# An antibody against the helical face of a RelE/ParE toxin

This site asks a binder to cover exposed aromatic and aliphatic side chains while also accommodating the arginines and acids among them. The target is a type II toxin-antitoxin RelE/ParE family toxin from Isosphaeraceae, and the binder is an antibody Fv. All structures and binding outcomes here are computed, not measured.

Target: MKYRVVVTARARADAVEAFRWMFERSPDAAARWYVGLEKAIAALAETPMRHPVAEEESEHLGIPLRQMLYGRRRGVHRILFSIEHDVVTLHFIRHGAQGPIEH

Starting Fv: VH: QVQLVESGAEVKKPGSSVKVSCKASGGTLDDYSISWVRQAPGQGPEWMGGIIEIDGTPKYAPKFQGRVTITADDFAGTVYMELSSLRSEDTAMYYCAKLELSGLHYYLDVWGKGTTVTVSS VL: QSVLTQPPSVSAAPGQKVTISCSGSSSIIRIFHISWYQQLPGTAPKLLIYDNNSRHSGIPDRFSGSKSGTSATLGITGLQTGDEADYYCGTSEIQMGYSWVFGGGTKLTVL

Structure prediction before any mutation:
Amino acid sequence: MKYRVVVTARARADAVEAFRWMFERSPDAAARWYVGLEKAIAALAETPMRHPVAEEESEHLGIPLRQMLYGRRRGVHRILFSIEHDVVTLHFIRHGAQGPIEH
Amino acid sequence: QVQLVESGAEVKKPGSSVKVSCKASGGTLDDYSISWVRQAPGQGPEWMGGIIEIDGTPKYAPKFQGRVTITADDFAGTVYMELSSLRSEDTAMYYCAKLELSGLHYYLDVWGKGTTVTVSS
Amino acid sequence: QSVLTQPPSVSAAPGQKVTISCSGSSSIIRIFHISWYQQLPGTAPKLLIYDNNSRHSGIPDRFSGSKSGTSATLGITGLQTGDEADYYCGTSEIQMGYSWVFGGGTKLTVL
């Protein structure tokens, strides 16, 4: 089964914010990261349920969220998404060191 | 299918302000991101700013920062653009356009017909 | 300066093929997708191509888009007199994360 992947404006804004932060340090690394992120997001069209539930965020927000890890080591980001029918919706993209999502 | 309609043409004096509205038919604006684009005679289009659906916080192009105010009325389904301290260089066609997201990339998929603002003394 | 650069004009005879380029910095062209807009005389711009090479609904397949290196290209085959228009490329400007930018435009003349 192939899912339709939808990125929310908030998730896109999160991606751009992370990109901008990295771009200030290394334009080439930021470019590779953003292009790779796009590919990782597109891959959620296949078997998105294999990614674990993000229990803390799901409870805080009242939305059943799953997470996909993107990147390596200190540059890991958590891509938070939901599944409803055949649609995967990306809600947030958070750096691994970021605190809980605020109300 | 969404259709966007701007308010009618206006003639203004230098130093005054103009407020243009954009209304959607066939849907509500509370789910949409709306941009304002202007085009002076003989020139290319120029992005002025817009509202992203996240929290309704407007974003402005640096050229217009301080002179443009973009607001939304979710109940009326209307987005407004107000441009202050008008100059003759502000004479242009003004468009609202829907900013659509595909993956991580925006594009302007629906445009209004545009409305003329003429600034003359 | 201008983030996206287009030739000011191109021309060709009916039935021929033209291409319109849109050049920018490698970071912008490599990262962000390009969309293309047609503006017929006296009308609002109309979306032709989004995501570099995806045709918008109702756009005939003689319009195509591609992106390579530091430039994007709009291709038009089977040129018709009704294609005479201004063509703009556009993309998100990354400086502030929410900005948008257009190329300077290309006037297509069909002779």

Numbering runs sequentially along each chain, not by an antibody convention. Binder residues are marked heavy or light, and unmarked residues belong to the target. Each variant is built on the incumbent, the best design so far, and replaces it only if predicted to bind better.

## CDR-L3, CDR-H3 and their neighbours

The first variant combines light F32→L, light S92→R and light Y98→F. The original residues respectively contact Y34, hydrogen-bond to R12 and rest against A13. Together the substitutions make predicted binding much weaker. No reliable complex emerges. An arginine beside R12 could be repulsive, but its effect cannot be separated from the others.

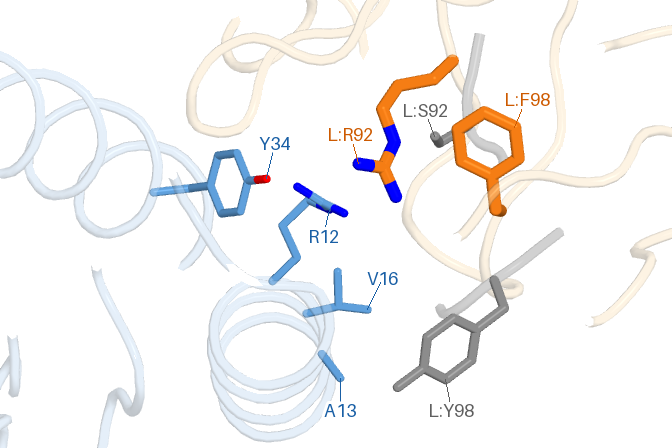
Light S92→R and Y98→F near R12, A13, V16 and Y34, with old side chains gray, new ones orange and target residues blue. In every panel, a dashed line is a polar contact in that particular model; the description keeps to bonds found in a majority of the models.

Heavy Y106→A removes a ring that lies against R12. In silico, affinity declines relative to the incumbent. Alanine makes no lasting contact, heavy I54 leaves A9 and R10, and light H33 loses its hydrogen bond to E38. The ring probably both covers the arginine and steadies neighbouring loops.

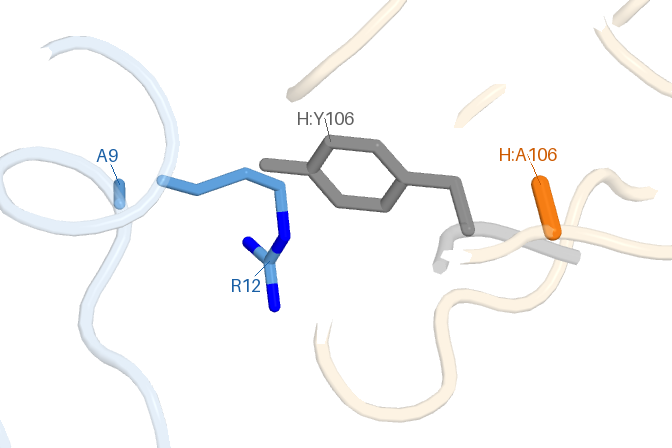
Heavy Y106→A with A9 and R12.

Next come heavy I54→V, heavy L104→T and light I31→Y. Heavy I54 touches A9 and R10, while light I31 meets F19, A31 and Y34. Heavy L104 nestles among R12, Y34, L37, E38 and I41, hydrogen-bonding through its backbone to R12 and Y34. The prediction is that binding is sharply down. The model finds no dependable pose, perhaps because several fitted aliphatic side chains change shape at once.

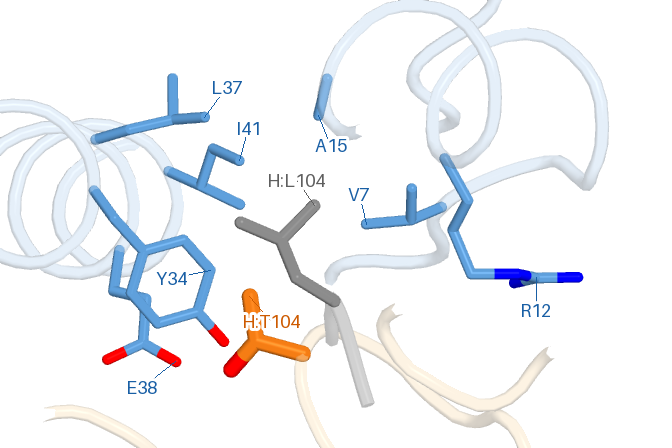
Heavy L104→T amid R12, Y34, L37, E38 and I41.

Heavy G103→Y enlarges a residue that grazes V7, and heavy Y106→N replaces the ring on R12. This variant is expected to bind far more weakly than the incumbent. Its placement is unresolved, though crowding and the lost ring are both plausible causes.

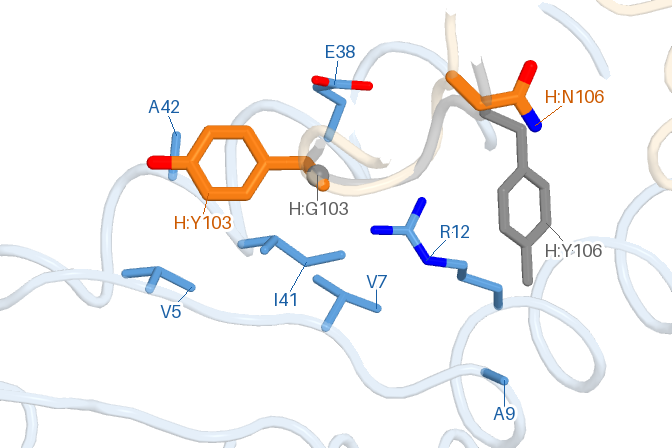
Heavy G103→Y and Y106→N near V7, R12, E38 and I41.

Heavy G103→I alters that glycine near V7 alone. It makes predicted binding weaker. Isoleucine reaches E38 and I41, but heavy L104 loses its packing and backbone bond with R12, and heavy I54 leaves R10. A branched side chain seems to displace the loop from more valuable contacts.

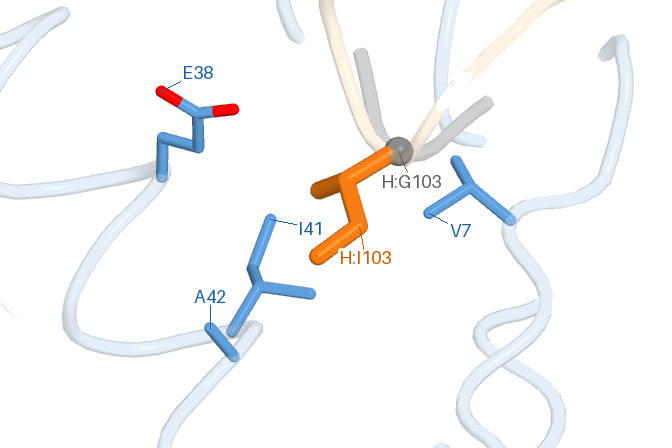
Heavy G103→I with V7, E38, I41 and A42.

## CDR-H2 and the rim of the site

Heavy I54→N, light S27→Y and light Y98→T arrive together. The isoleucine touches A9 and R10, the serine skims F23, and the tyrosine rests on A13. Computed affinity improves, and this variant becomes the incumbent. Light Y27 lies against F23, P27 and A31 and hydrogen-bonds to D28, whereas heavy N54 disengages and light T98 only brushes R12. The new aromatic contact may outweigh those losses, but no substitution is isolated.

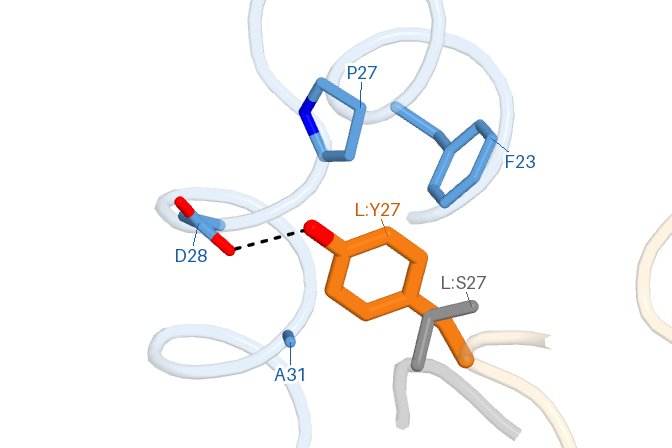
Light S27→Y with F23, P27, D28 and A31.

Heavy D55→L replaces an aspartate with no persistent target contact. Here the prediction is that binding is up, so the leucine is carried forward. It settles against A9 and R10, the patch heavy I54 once covered. A hydrocarbon side chain likely suits the alanine methyl and the arginine's aliphatic stem better than a carboxylate does.

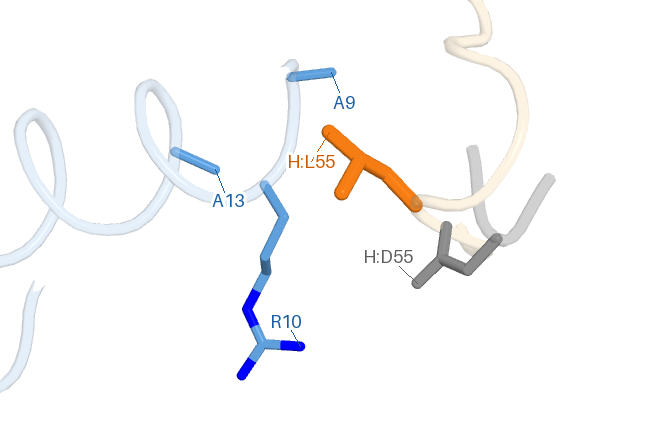
Heavy D55→L with A9, R10 and A13.

## The surface around Y34

Light I31→R changes the residue against F19, A31 and Y34, while light S92→A changes one that now only grazes R12. Binding is expected to be much weaker than the incumbent's. No trustworthy pose results. Burying charge on this nonpolar patch is a likely cost, although the alanine may contribute.

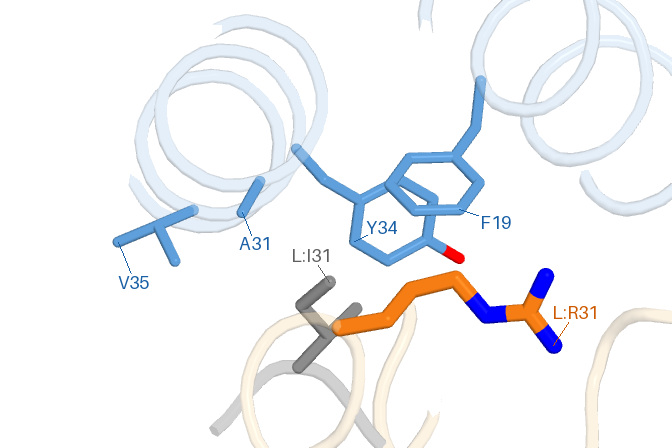
Light I31→R with F19, A31, Y34 and V35.

Heavy L104→Y replaces the leucine between R12, Y34, L37, E38 and I41. It comes with heavy I52→T, at a glancing contact with A9, and light R30→T, loosely near D28, A31, R32 and V35. The combination makes modelled binding far weaker. The complex cannot be placed reliably, and tyrosine may simply be too large for the leucine's niche.

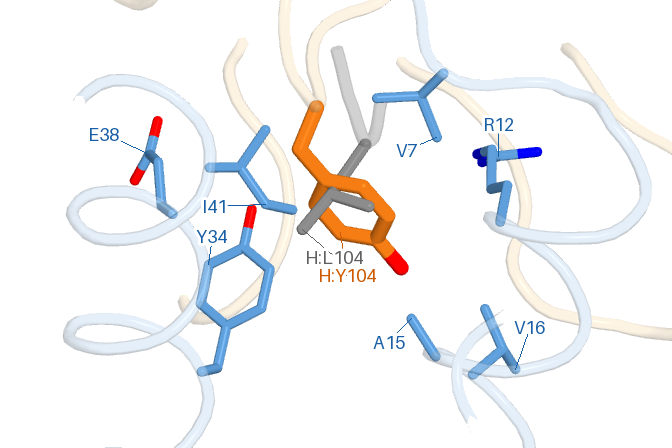
Heavy L104→Y amid R12, Y34, E38 and I41.

Heavy L104→V shortens the same leucine, heavy Y106→E replaces the ring on R12, and light R30→G removes the loosely engaged arginine. In silico, affinity falls below the incumbent's. Valine keeps the backbone bonds but packs only with Y34. Glutamate lies along R12 and forms a salt bridge, glycine just skims V35, and heavy L55 leaves A9. The ion pair apparently cannot repay the lost packing.

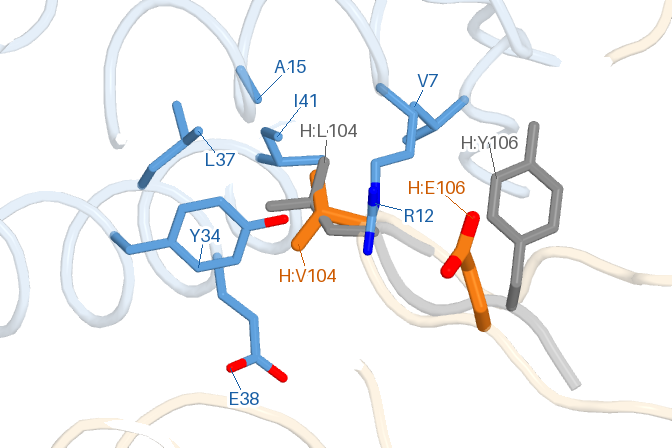
Heavy L104→V and Y106→E with R12, Y34, L37, E38 and I41.

## The light-chain loops

Light Q95→I changes a residue that brushes R20, and light T98→D changes one now lacking stable contact. The computed verdict is that binding is down. The pose shifts, putting light I95 against F19 and Y34, light E93 in a hydrogen bond with Y34 and light I94 against R12. Light D98 finds no partner, heavy L104 loses R12, and heavy L55 loses R10. The light chain seems to gain at the heavy chain's expense.

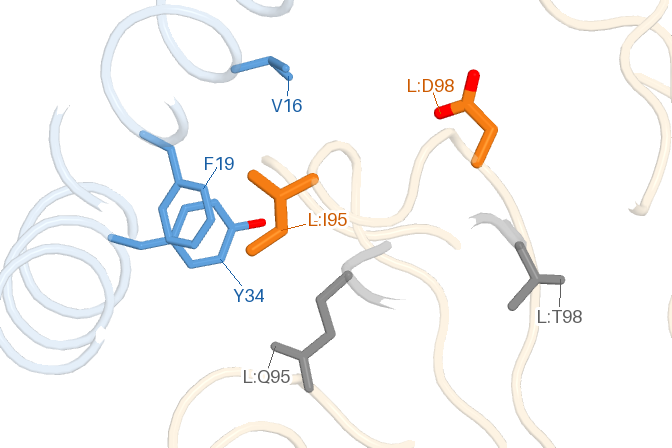
Light Q95→I and T98→D near F19, Y34 and V16, with the old binder laid onto the new pose.

Light T98→D is now paired with light Y27→S, which removes the tyrosine touching F23, P27, D28 and A31. This variant is predicted to bind more strongly, and it becomes the incumbent. Light D98 forms a salt bridge with R12 and touches V16. Light S27 disengages and light F32 leaves Y34, but light I28 gains F19 and F23, and light I31 gains V35. Charge pairing and a resettled CDR-L1 may both help. The aspartate's value evidently depends on its surroundings.

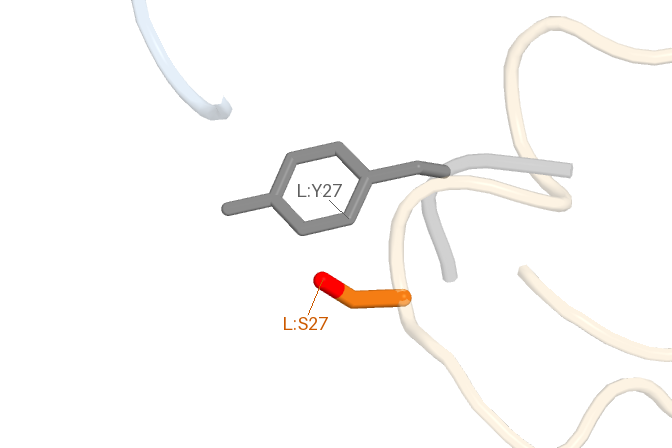
Light Y27→S, with the old binder laid onto the new pose and no target residue close enough to draw.

## The loops surrounding R12

Heavy L101→H, heavy G103→Q and light Q95→R alter residues that respectively lie against R12, graze V7 and contact F23. They make predicted binding much weaker. The histidine merely skims V7, and the glutamine makes only faint contacts. Light R95 reaches F19 and F23 and heavy E53 gains A9, but heavy L55 loses A9 and R10, and light I28 loses F19. Disturbed packing on both flanks is the likely cost.

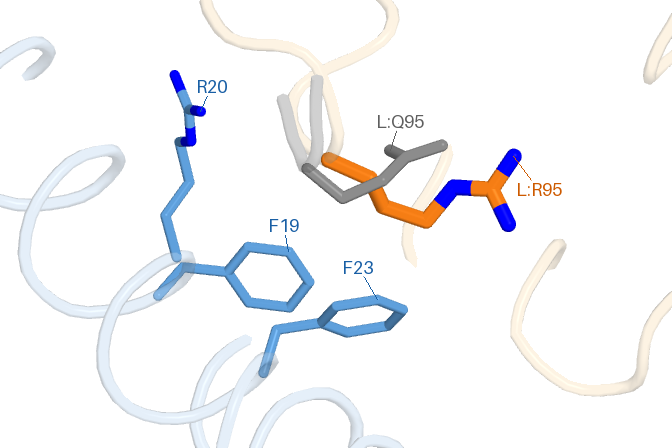
Light Q95→R with F19, R20 and F23.

Heavy L101→H, again replacing the leucine on R12, is combined with light G97→F, at a glycine that brushes R20. Computed affinity drops far below the incumbent's. Histidine hydrogen-bonds to R12 and heavy E53 forms a salt bridge with it, while the phenylalanine finds no partner. Heavy L104 loses its backbone bond to R12, and heavy L55 leaves A9 and R10. The new polar contacts appear to displace better ones.

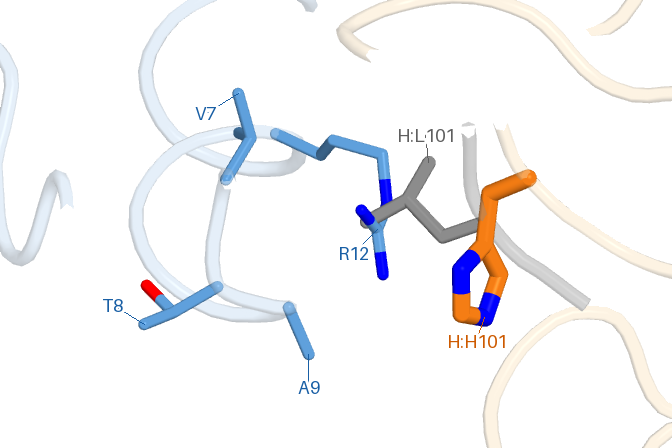
Heavy L101→H with V7, T8, A9 and R12.

Heavy P58→T changes a proline that does not engage the target. Predicted binding is essentially flat, and the incumbent stays. Threonine also remains out of contact, which probably explains the indifference.

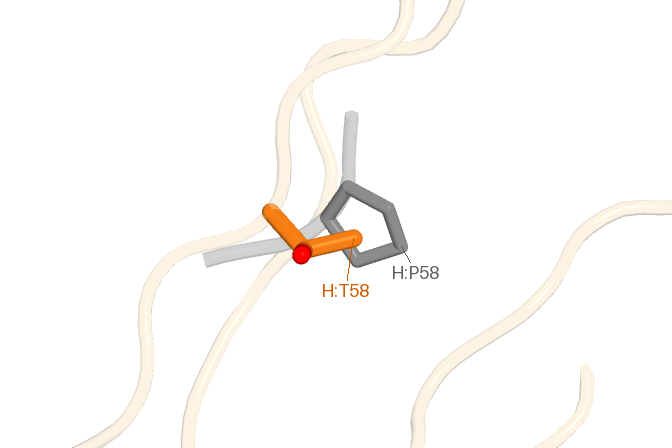
Heavy P58→T, with no target residue close enough to draw.

Heavy L55→A trims the leucine now covering A9, R10 and A13, and light S92→K lengthens the serine grazing R12. Much weaker binding than the incumbent's is expected. The pose moves, with alanine out of contact and lysine just reaching V16. The backbone bond to R12 passes from heavy L104 to heavy G103, and light I28 loses F19 and F23. Lost packing and added positive charge could each be responsible.

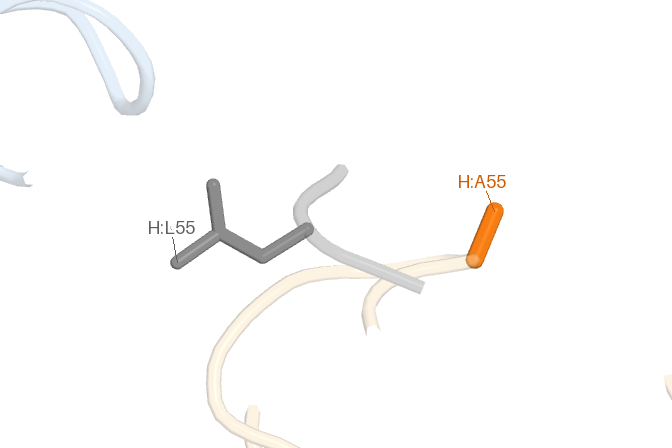
Heavy L55→A, with the old binder laid onto the new pose and no target residue close enough to draw.

Heavy L101→H now replaces the leucine against R12 on its own. It makes predicted binding far weaker. R12 again bonds to the histidine and heavy E53, but loses the heavy L104 backbone bond and the light D98 salt bridge. Heavy L55 also leaves R10. Histidine alone thus suffices for a large decline, probably by disturbing how R12 is held.

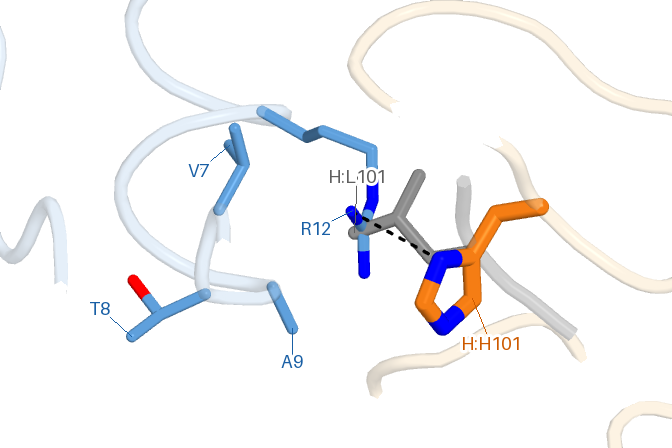
Heavy L101→H with V7, T8, A9 and R12.

Light S92→K and light Q95→R put positive charges where serine grazes R12 and glutamine contacts F23. In silico, affinity declines steeply. Lysine hydrogen-bonds to Y34 and arginine keeps F23, but packing is lost between heavy L104 and R12, heavy L55 and R10, and light I28 and F19. Extra cations may fit poorly beside this arginine-rich helix.

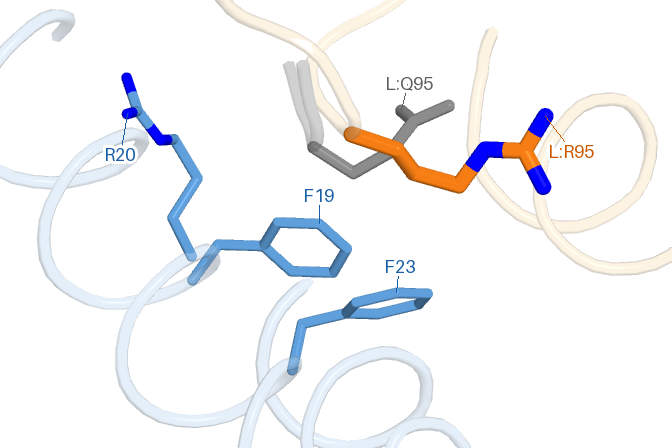
Light Q95→R with F19, R20 and F23.

## What the target wants

The best design carries heavy I54→N, heavy D55→L and light Y98→D, with light S27 restored. It is predicted to bind far better than the start, through a confidently modelled interface.

Final Fv: VH: QVQLVESGAEVKKPGSSVKVSCKASGGTLDDYSISWVRQAPGQGPEWMGGIIENLGTPKYAPKFQGRVTITADDFAGTVYMELSSLRSEDTAMYYCAKLELSGLHYYLDVWGKGTTVTVSS VL: QSVLTQPPSVSAAPGQKVTISCSGSSSIIRIFHISWYQQLPGTAPKLLIYDNNSRHSGIPDRFSGSKSGTSATLGITGLQTGDEADYYCGTSEIQMGDSWVFGGGTKLTVL

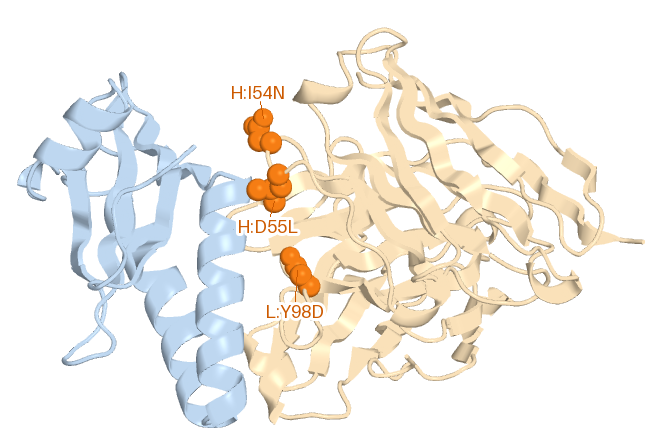
The whole final complex, with the target pale blue, the binder pale orange and side chains differing from the start as orange spheres.

The predictions favor enclosing R12 with leucines at heavy 101 and 104, an aromatic ring at heavy 106 and an aspartate at light 98. Heavy L104 also bonds through its backbone to R12 and Y34 and reaches L37 and I41, while heavy H105 hydrogen-bonds to E38. On one flank, heavy 55 favors leucine against A9, R10 and A13. On the other, isoleucines at light 28, 31 and 94 cover the nonpolar surface of V16, F19, F23, A31, Y34 and V35, with light Q95 beside F23.

The predictions argue against histidine at heavy 101, bulk at heavy 103 and removing the ring at heavy 106. Less certainly, since these substitutions only appear in combinations, they disfavor resizing heavy L104 or adding positive charge at light 31, 92 or 95. A new contact tends not to pay if it loosens the existing hold on R12.